The target was the YcgL domain-containing protein WQ56_16650 from Pseudomonadota.

Target sequence: MHAYVYKSQRKADTYVYLAARDAFDVLPAPLRAELGALAFVLDVALTPDRRLARENPAHVRENLQAQGFHLQMPPRAAADPLTEDWSGDA

Starting nanobody sequence: ELQLVESGGGLVQAGGSLTVSCAASGRTISIFLMGWSRQAPGKERELVAVIDLNGRKKYADTVKGRFTISRDNAKNTLYLQMNSLKPEDTAMYYCAAHDFFDGGKYYWGQGTQVTVSG

Co-folded model of the target and the binder:
Amino acid sequence: MHAYVYKSQRKADTYVYLAARDAFDVLPAPLRAELGALAFVLDVALTPDRRLARENPAHVRENLQAQGFHLQMPPRAAADPLTEDWSGDA
Amino acid sequence: ELQLVESGGGLVQAGGSLTVSCAASGRTISIFLMGWSRQAPGKERELVAVIDLNGRKKYADTVKGRFTISRDNAKNTLYLQMNSLKPEDTAMYYCAAHDFFDGGKYYWGQGTQVTVSG
Repeated sequence: MHAYVYKSQRKADTYVYLAARDAFDVLPAPLRAELGALAFVLDVALTPDRRLARENPAHVRENLQAQGFHLQMPPRAAADPLTEDWSGDA
Repeated sequence: ELQLVESGGGLVQAGGSLTVSCAASGRTISIFLMGWSRQAPGKERELVAVIDLNGRKKYADTVKGRFTISRDNAKNTLYLQMNSLKPEDTAMYYCAAHDFFDGGKYYWGQGTQVTVSG
């Protein structure tokens, strides 16, 4: 499975993976509005052995299969009241 | 401006189940990191469950396996299904939202009381 990666031009360090090239209509309209313009960066093969620097490839594949996109957000601040240690996620 | 209103709290016997809801207005919840926190009298507020913009869910160890967070974007509503309730779950339950796209602002509801007897 290939993912097509786009960078938000409005929100810093924010990327969108799409299951199909330029298939922006899979994004909920409010989310697309907040992301603004999306510039193509690259495509990547999500093979079983693929490693990603900041994302879990299995989660990316699951999201692409279920909803057609995956949102990569920048790292969160340590004092975030809605964030506990995310490392406990299965 | 996002407004959050919790409902569905009440008195329930130990071992029972309850669903609390958080109705959102003013903005769609699809662009927020959403979560539930709770606070028992004389204790610190603790994070119970979160759901991110991709729909990924995480839970506090004390509720894992018993509680389920979910979100219905069409109804603009966040849910917490609570099963196998214990007296220790007695608390005011707060809905929270983190606006990732607008400076990282946080929104909180007024809370709904859940009381577990027995």

All structures and binding effects were predicted by computation; none was measured experimentally.

Relative to the starting nanobody, which served as the first template, T28->F in CDR1 with H98->P in CDR3 was predicted to bind worse. Neither design could be placed reliably on the target, so contacts offered no explanation.

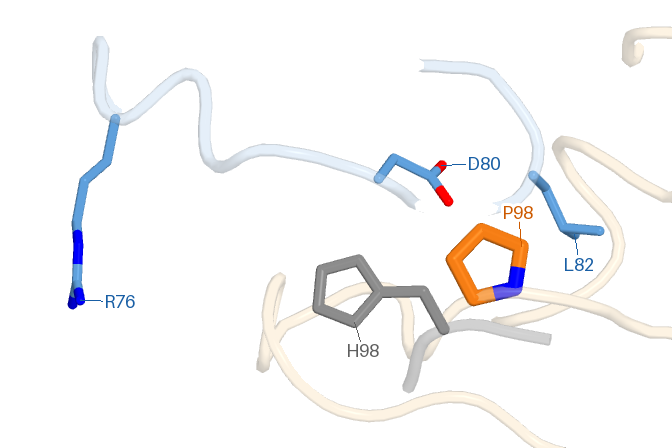
H98->P near target R76, D80 and L82, with the old side chain gray, the new one orange and target residues blue. These views use one predicted model apiece and draw its polar contacts as dashes; a bond that most other predictions lack is treated as absent in the text.

When round 2 introduced K58->Y in CDR2 and Y106->F in CDR3, predicted binding held about steady. The binding mode remained uncertain, and the template was kept.

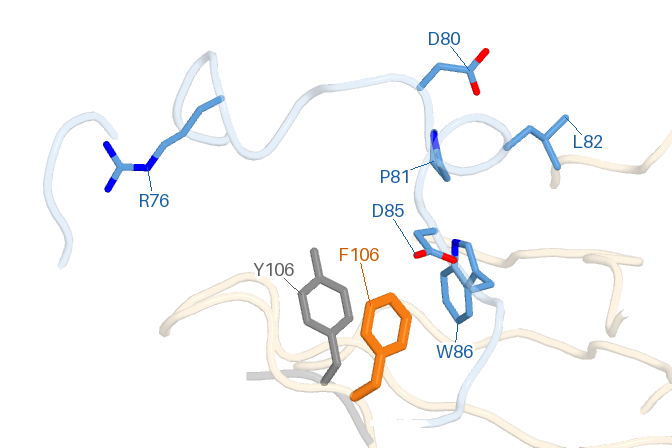
Y106->F near target D80, L82 and W86.

In round 3, L33->V in CDR1 with F101->H in CDR3 seemed to leave predicted affinity lower. Without a dependable complex, the decline could not be traced to either mutation.

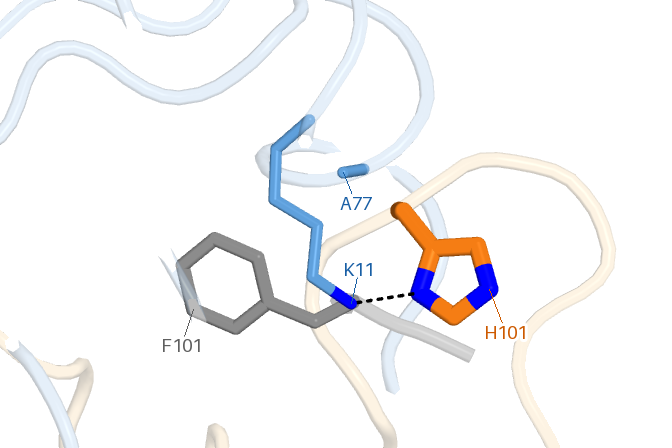
F101->H near target K11 and A77, with the old binder laid onto the new pose.

Given L33->V and F100->V in round 4, the binder was expected to bind far better, and this variant became the template. A defined complex emerged, with V100 in CDR3 resting against target M73 and binder V33 just grazing it. Since L33->V had also appeared in round 3, relief of crowding at position 100 was a plausible cause, although that mutation was not tested alone.

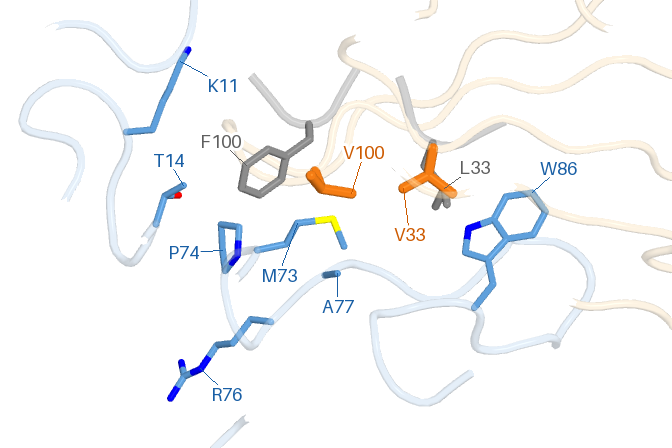
F100->V and L33->V near target M73, P74 and A77.

In round 5, T28->S with I31->V appeared to improve modelled binding, and both CDR1 mutations were carried forward. Binder residue 28 stayed against target P30, while V31 kept the contacts with target P30 and E34 and added L31. Losing a carbon from each side chain may have let the loop settle closer to this helix.

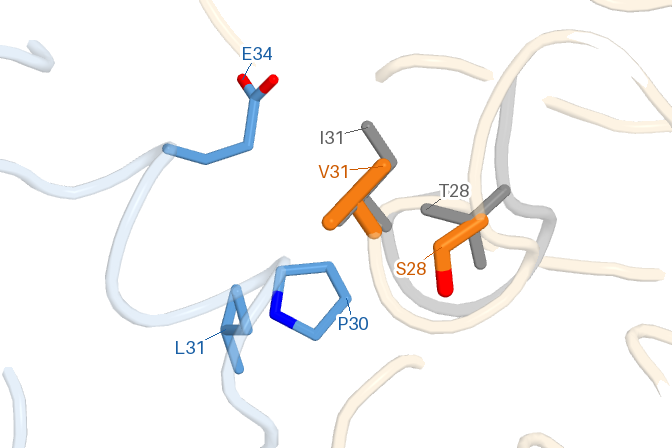
I31->V and T28->S near target P30, L31 and E34.

Relative to that template, V31->I with H98->F in round 6 was predicted to bind about the same and was not retained. Isoleucine touched the same residues as valine. Binder H98 had hydrogen-bonded to target D80 and lain against L82 and T83; phenylalanine lost the bond but touched all three and R76, while binder F101 gained target E34. The added packing may have offset the lost bond.

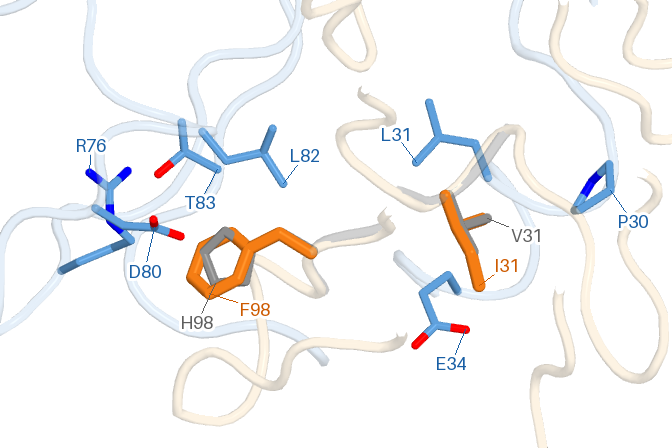
H98->F and V31->I near target P30, E34, R76 and D80.

When round 7 introduced K58->N and H98->Y, computed binding stayed roughly level and the template stood. Binder positions 58 and 50 both lost contact with target W86, and Y98 merely leaned on target D80, without histidine's hydrogen bond or its other contacts. These interactions seemed dispensable in this template.

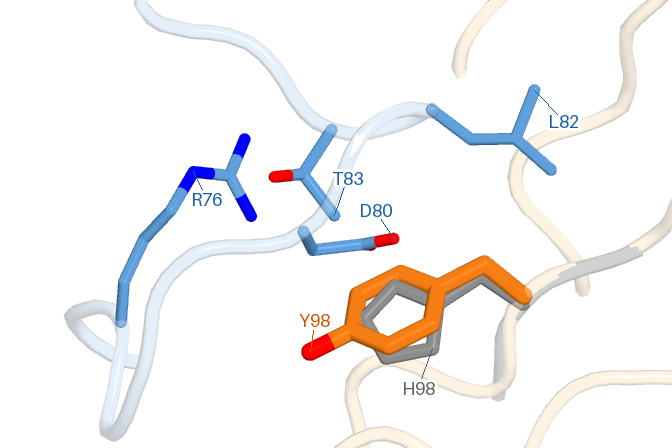
H98->Y near target D80, L82 and T83.

In round 8, D52->I with Y106->H seemed to leave predicted affinity far lower. In the template, D52 in CDR2 lay against target M73, while binder Y106 hydrogen-bonded to target D80 and touched L82. The variant had no reliable binding mode. Isoleucine's branching may have disturbed CDR2, or the shorter histidine may have fallen short of tyrosine's partners.

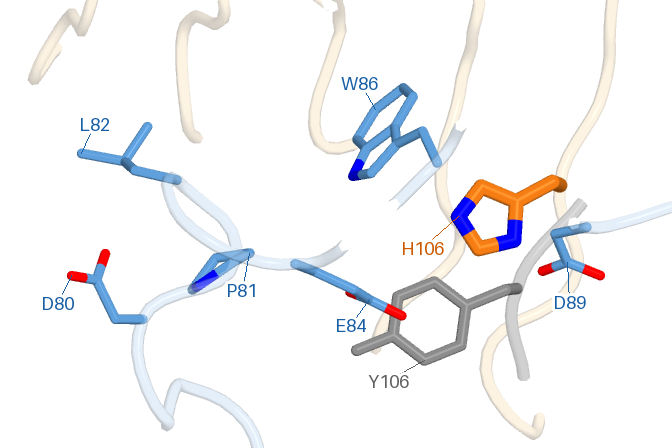
Y106->H near target D80, L82 and W86.

Given Y59->W and Y106->R in round 9, the binder was expected to bind much as before, and neither mutation was kept. Position 59 in CDR2 made no lasting target contact with either ring. Arginine exchanged tyrosine's contacts with target D80 and L82 for packing against W86 and a salt bridge to E84, suggesting that this acidic segment offered alternative partners.

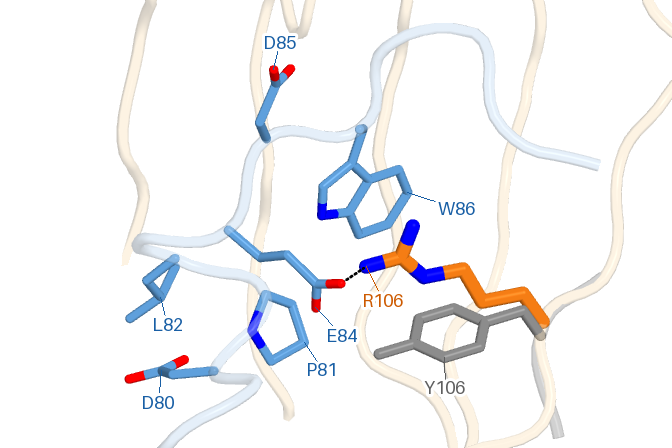
Y106->R near target D80, E84 and W86.

In round 10, V33->L with H98->Y appeared to have little effect on modelled binding, leaving the template unchanged. The longer leucine reached target L82 as well as T83, whereas tyrosine stayed against target D80 and L82 but gave up the hydrogen bond and the T83 contact. A gain and a loss may have cancelled.

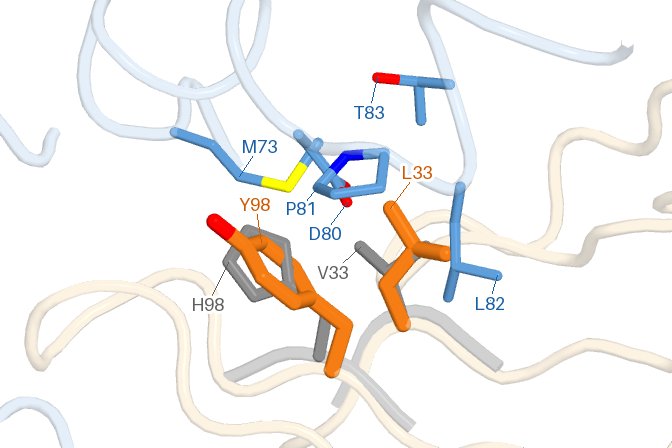
H98->Y and V33->L near target D80, L82 and T83.

Relative to the template, N54->L with Y106->K in round 11 was predicted to bind far worse, with no well-defined complex. N54 in CDR2 had nestled against target N63 and L71, hydrogen-bonding through its backbone to target Q67 and through its side chain to the backbone of L71. Leucine, though similar in size, lacked the amide for that strand contact. The loss of binder Y106 may also have contributed.

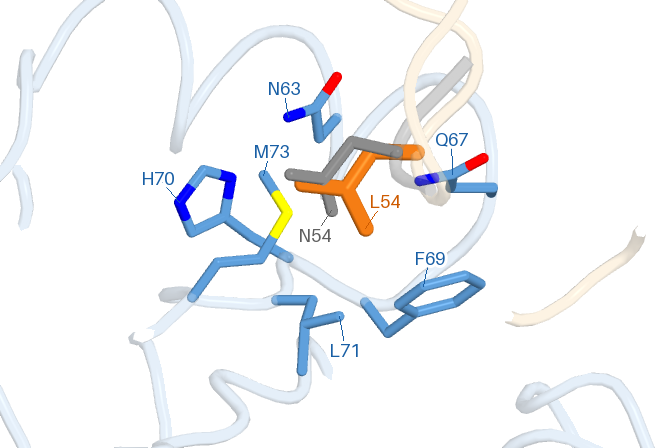
N54->L near target N63, Q67 and L71, with the variant laid onto the earlier design's pose.

When round 12 introduced N54->R and K58->N, predicted binding became far looser and the binder's placement uncertain. K58->N had been tolerated in round 7, which pointed to position 54. Arginine could donate hydrogen bonds, but was probably too long to meet target L71 as asparagine had.

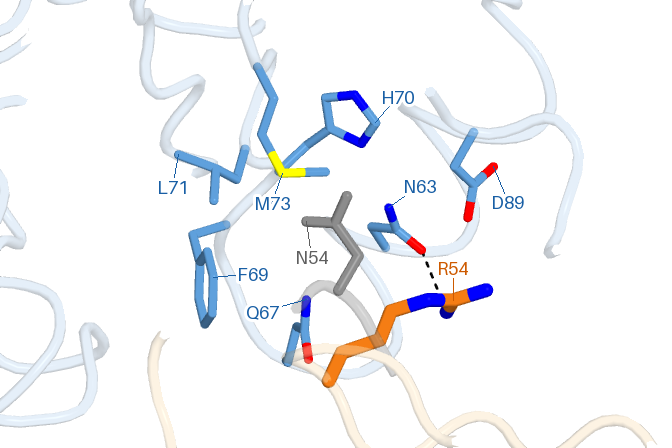
N54->R near target N63, Q67 and L71.

In round 13, N54->W with Y106->N seemed to leave computed affinity far lower, again without a credible complex. The side chains that had bonded to target L71 and D80 were both replaced. Although the effects were not separable, the results with aliphatic, charged and aromatic replacements all fitted a need for a compact polar residue at binder position 54.

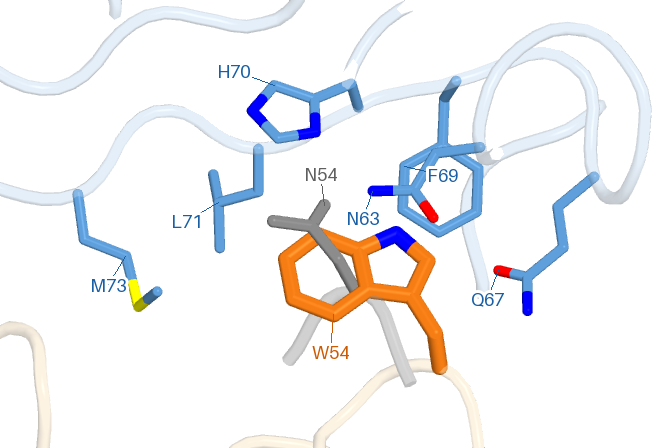
N54->W near target Q67, H70 and L71.

Given S28->G and L53->A in round 14, the binder was expected to bind far worse and could no longer be positioned with confidence. Binder S28 had touched target P30, and L53 in CDR2 had covered target L71 and M73. Alanine may have left that hydrophobic patch unfilled, while glycine may have loosened CDR1.

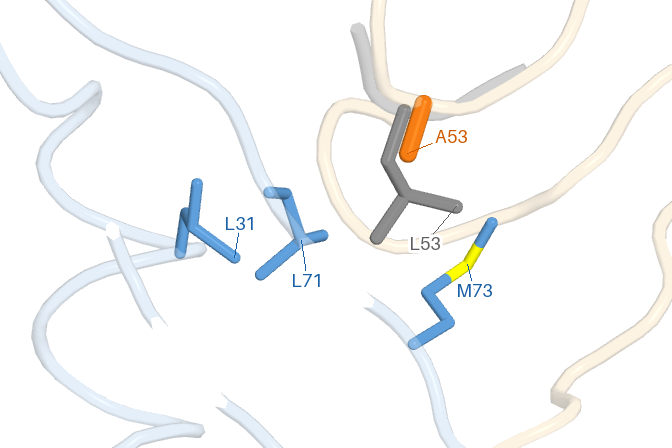
L53->A near target L31, L71 and M73.

In round 15, V33->L with K58->T appeared to improve modelled binding, and both mutations entered the template. Binder residue 33 moved from target T83 to P81 and W86, and binder residue 58 from target W86 to L82. Framework W108 also gained target W86, and binder Y106 gained target G88. The target's C-terminal segment had apparently shifted, seating its tryptophan among nonpolar side chains. V33->L had brought no gain beside H98->Y, so the benefit may have depended on T58 or on keeping H98.

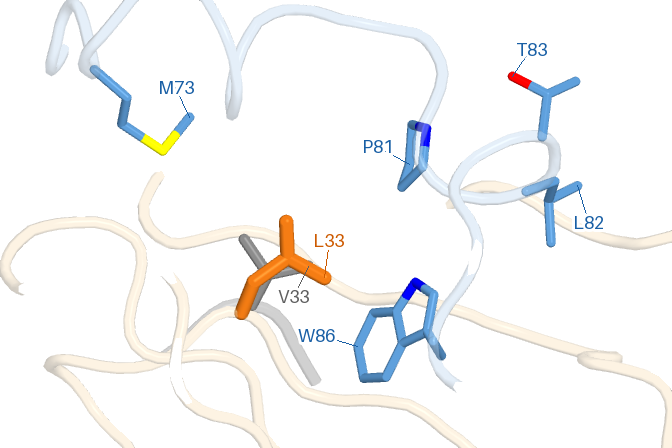
V33->L near target P81, T83 and W86.

Relative to the new template, R56->Y with H98->G in round 16 was predicted to bind worse. R56 in CDR2 had formed a hydrogen bond to target H59 and a salt bridge to E62; the uncharged tyrosine kept only packing against H59. Binder H98 had rested on target W86, which glycine scarcely reached. Binder N54 also lost target N63, and binder Y106 lost target G88. Either mutation could have caused the decline.

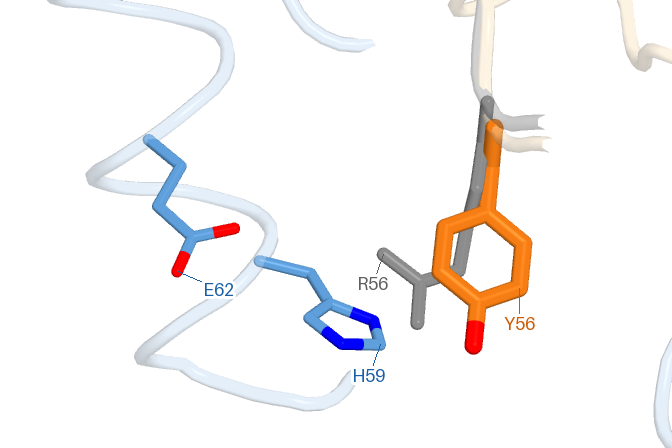
R56->Y near target H59 and E62.

The best design was the round 15 template, which had a confidently modelled interface and was predicted to bind far better than the start. It carried T28->S, I31->V, K58->T and F100->V, with position 33 back at leucine.

Final sequence: ELQLVESGGGLVQAGGSLTVSCAASGRSISVFLMGWSRQAPGKERELVAVIDLNGRKTYADTVKGRFTISRDNAKNTLYLQMNSLKPEDTAMYYCAAHDVFDGGKYYWGQGTQVTVSG

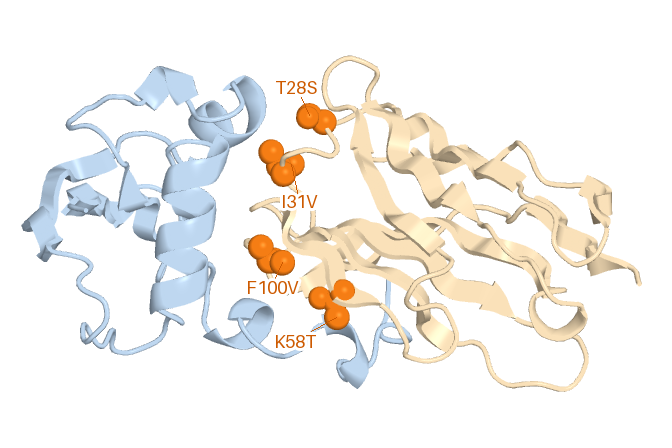
The final complex, with the target pale blue, the binder pale orange and side chains that differ from the start as orange spheres.

Overall, the predictions favored a CDR2 with asparagine at 54 to bond to the backbone of target L71, a hydrophobic L53 over target L71 and M73, D52 beside that methionine, and a positive R56 facing target E62. Compact S28 and V31 suited the target helix around P30, as V100 suited target M73 and A77. Binder L33, L47, V50, A96, H98, Y106 and W108 gave target W86 a largely nonpolar and aromatic seat, with T58 against target L82. The aromatic binder F101 met target L31, L35 and P74, while binder R27 and D102 formed salt bridges with target E34 and K11, respectively.

Because mutations came in pairs, single-residue preferences remained inferences. Positions 98 and 106 tolerated some large replacements in earlier templates, but the predictions argued against replacing N54, trimming L53, placing isoleucine at 52, removing the charge at 56, using glycine or proline at 98, or keeping a bulky phenylalanine at 100.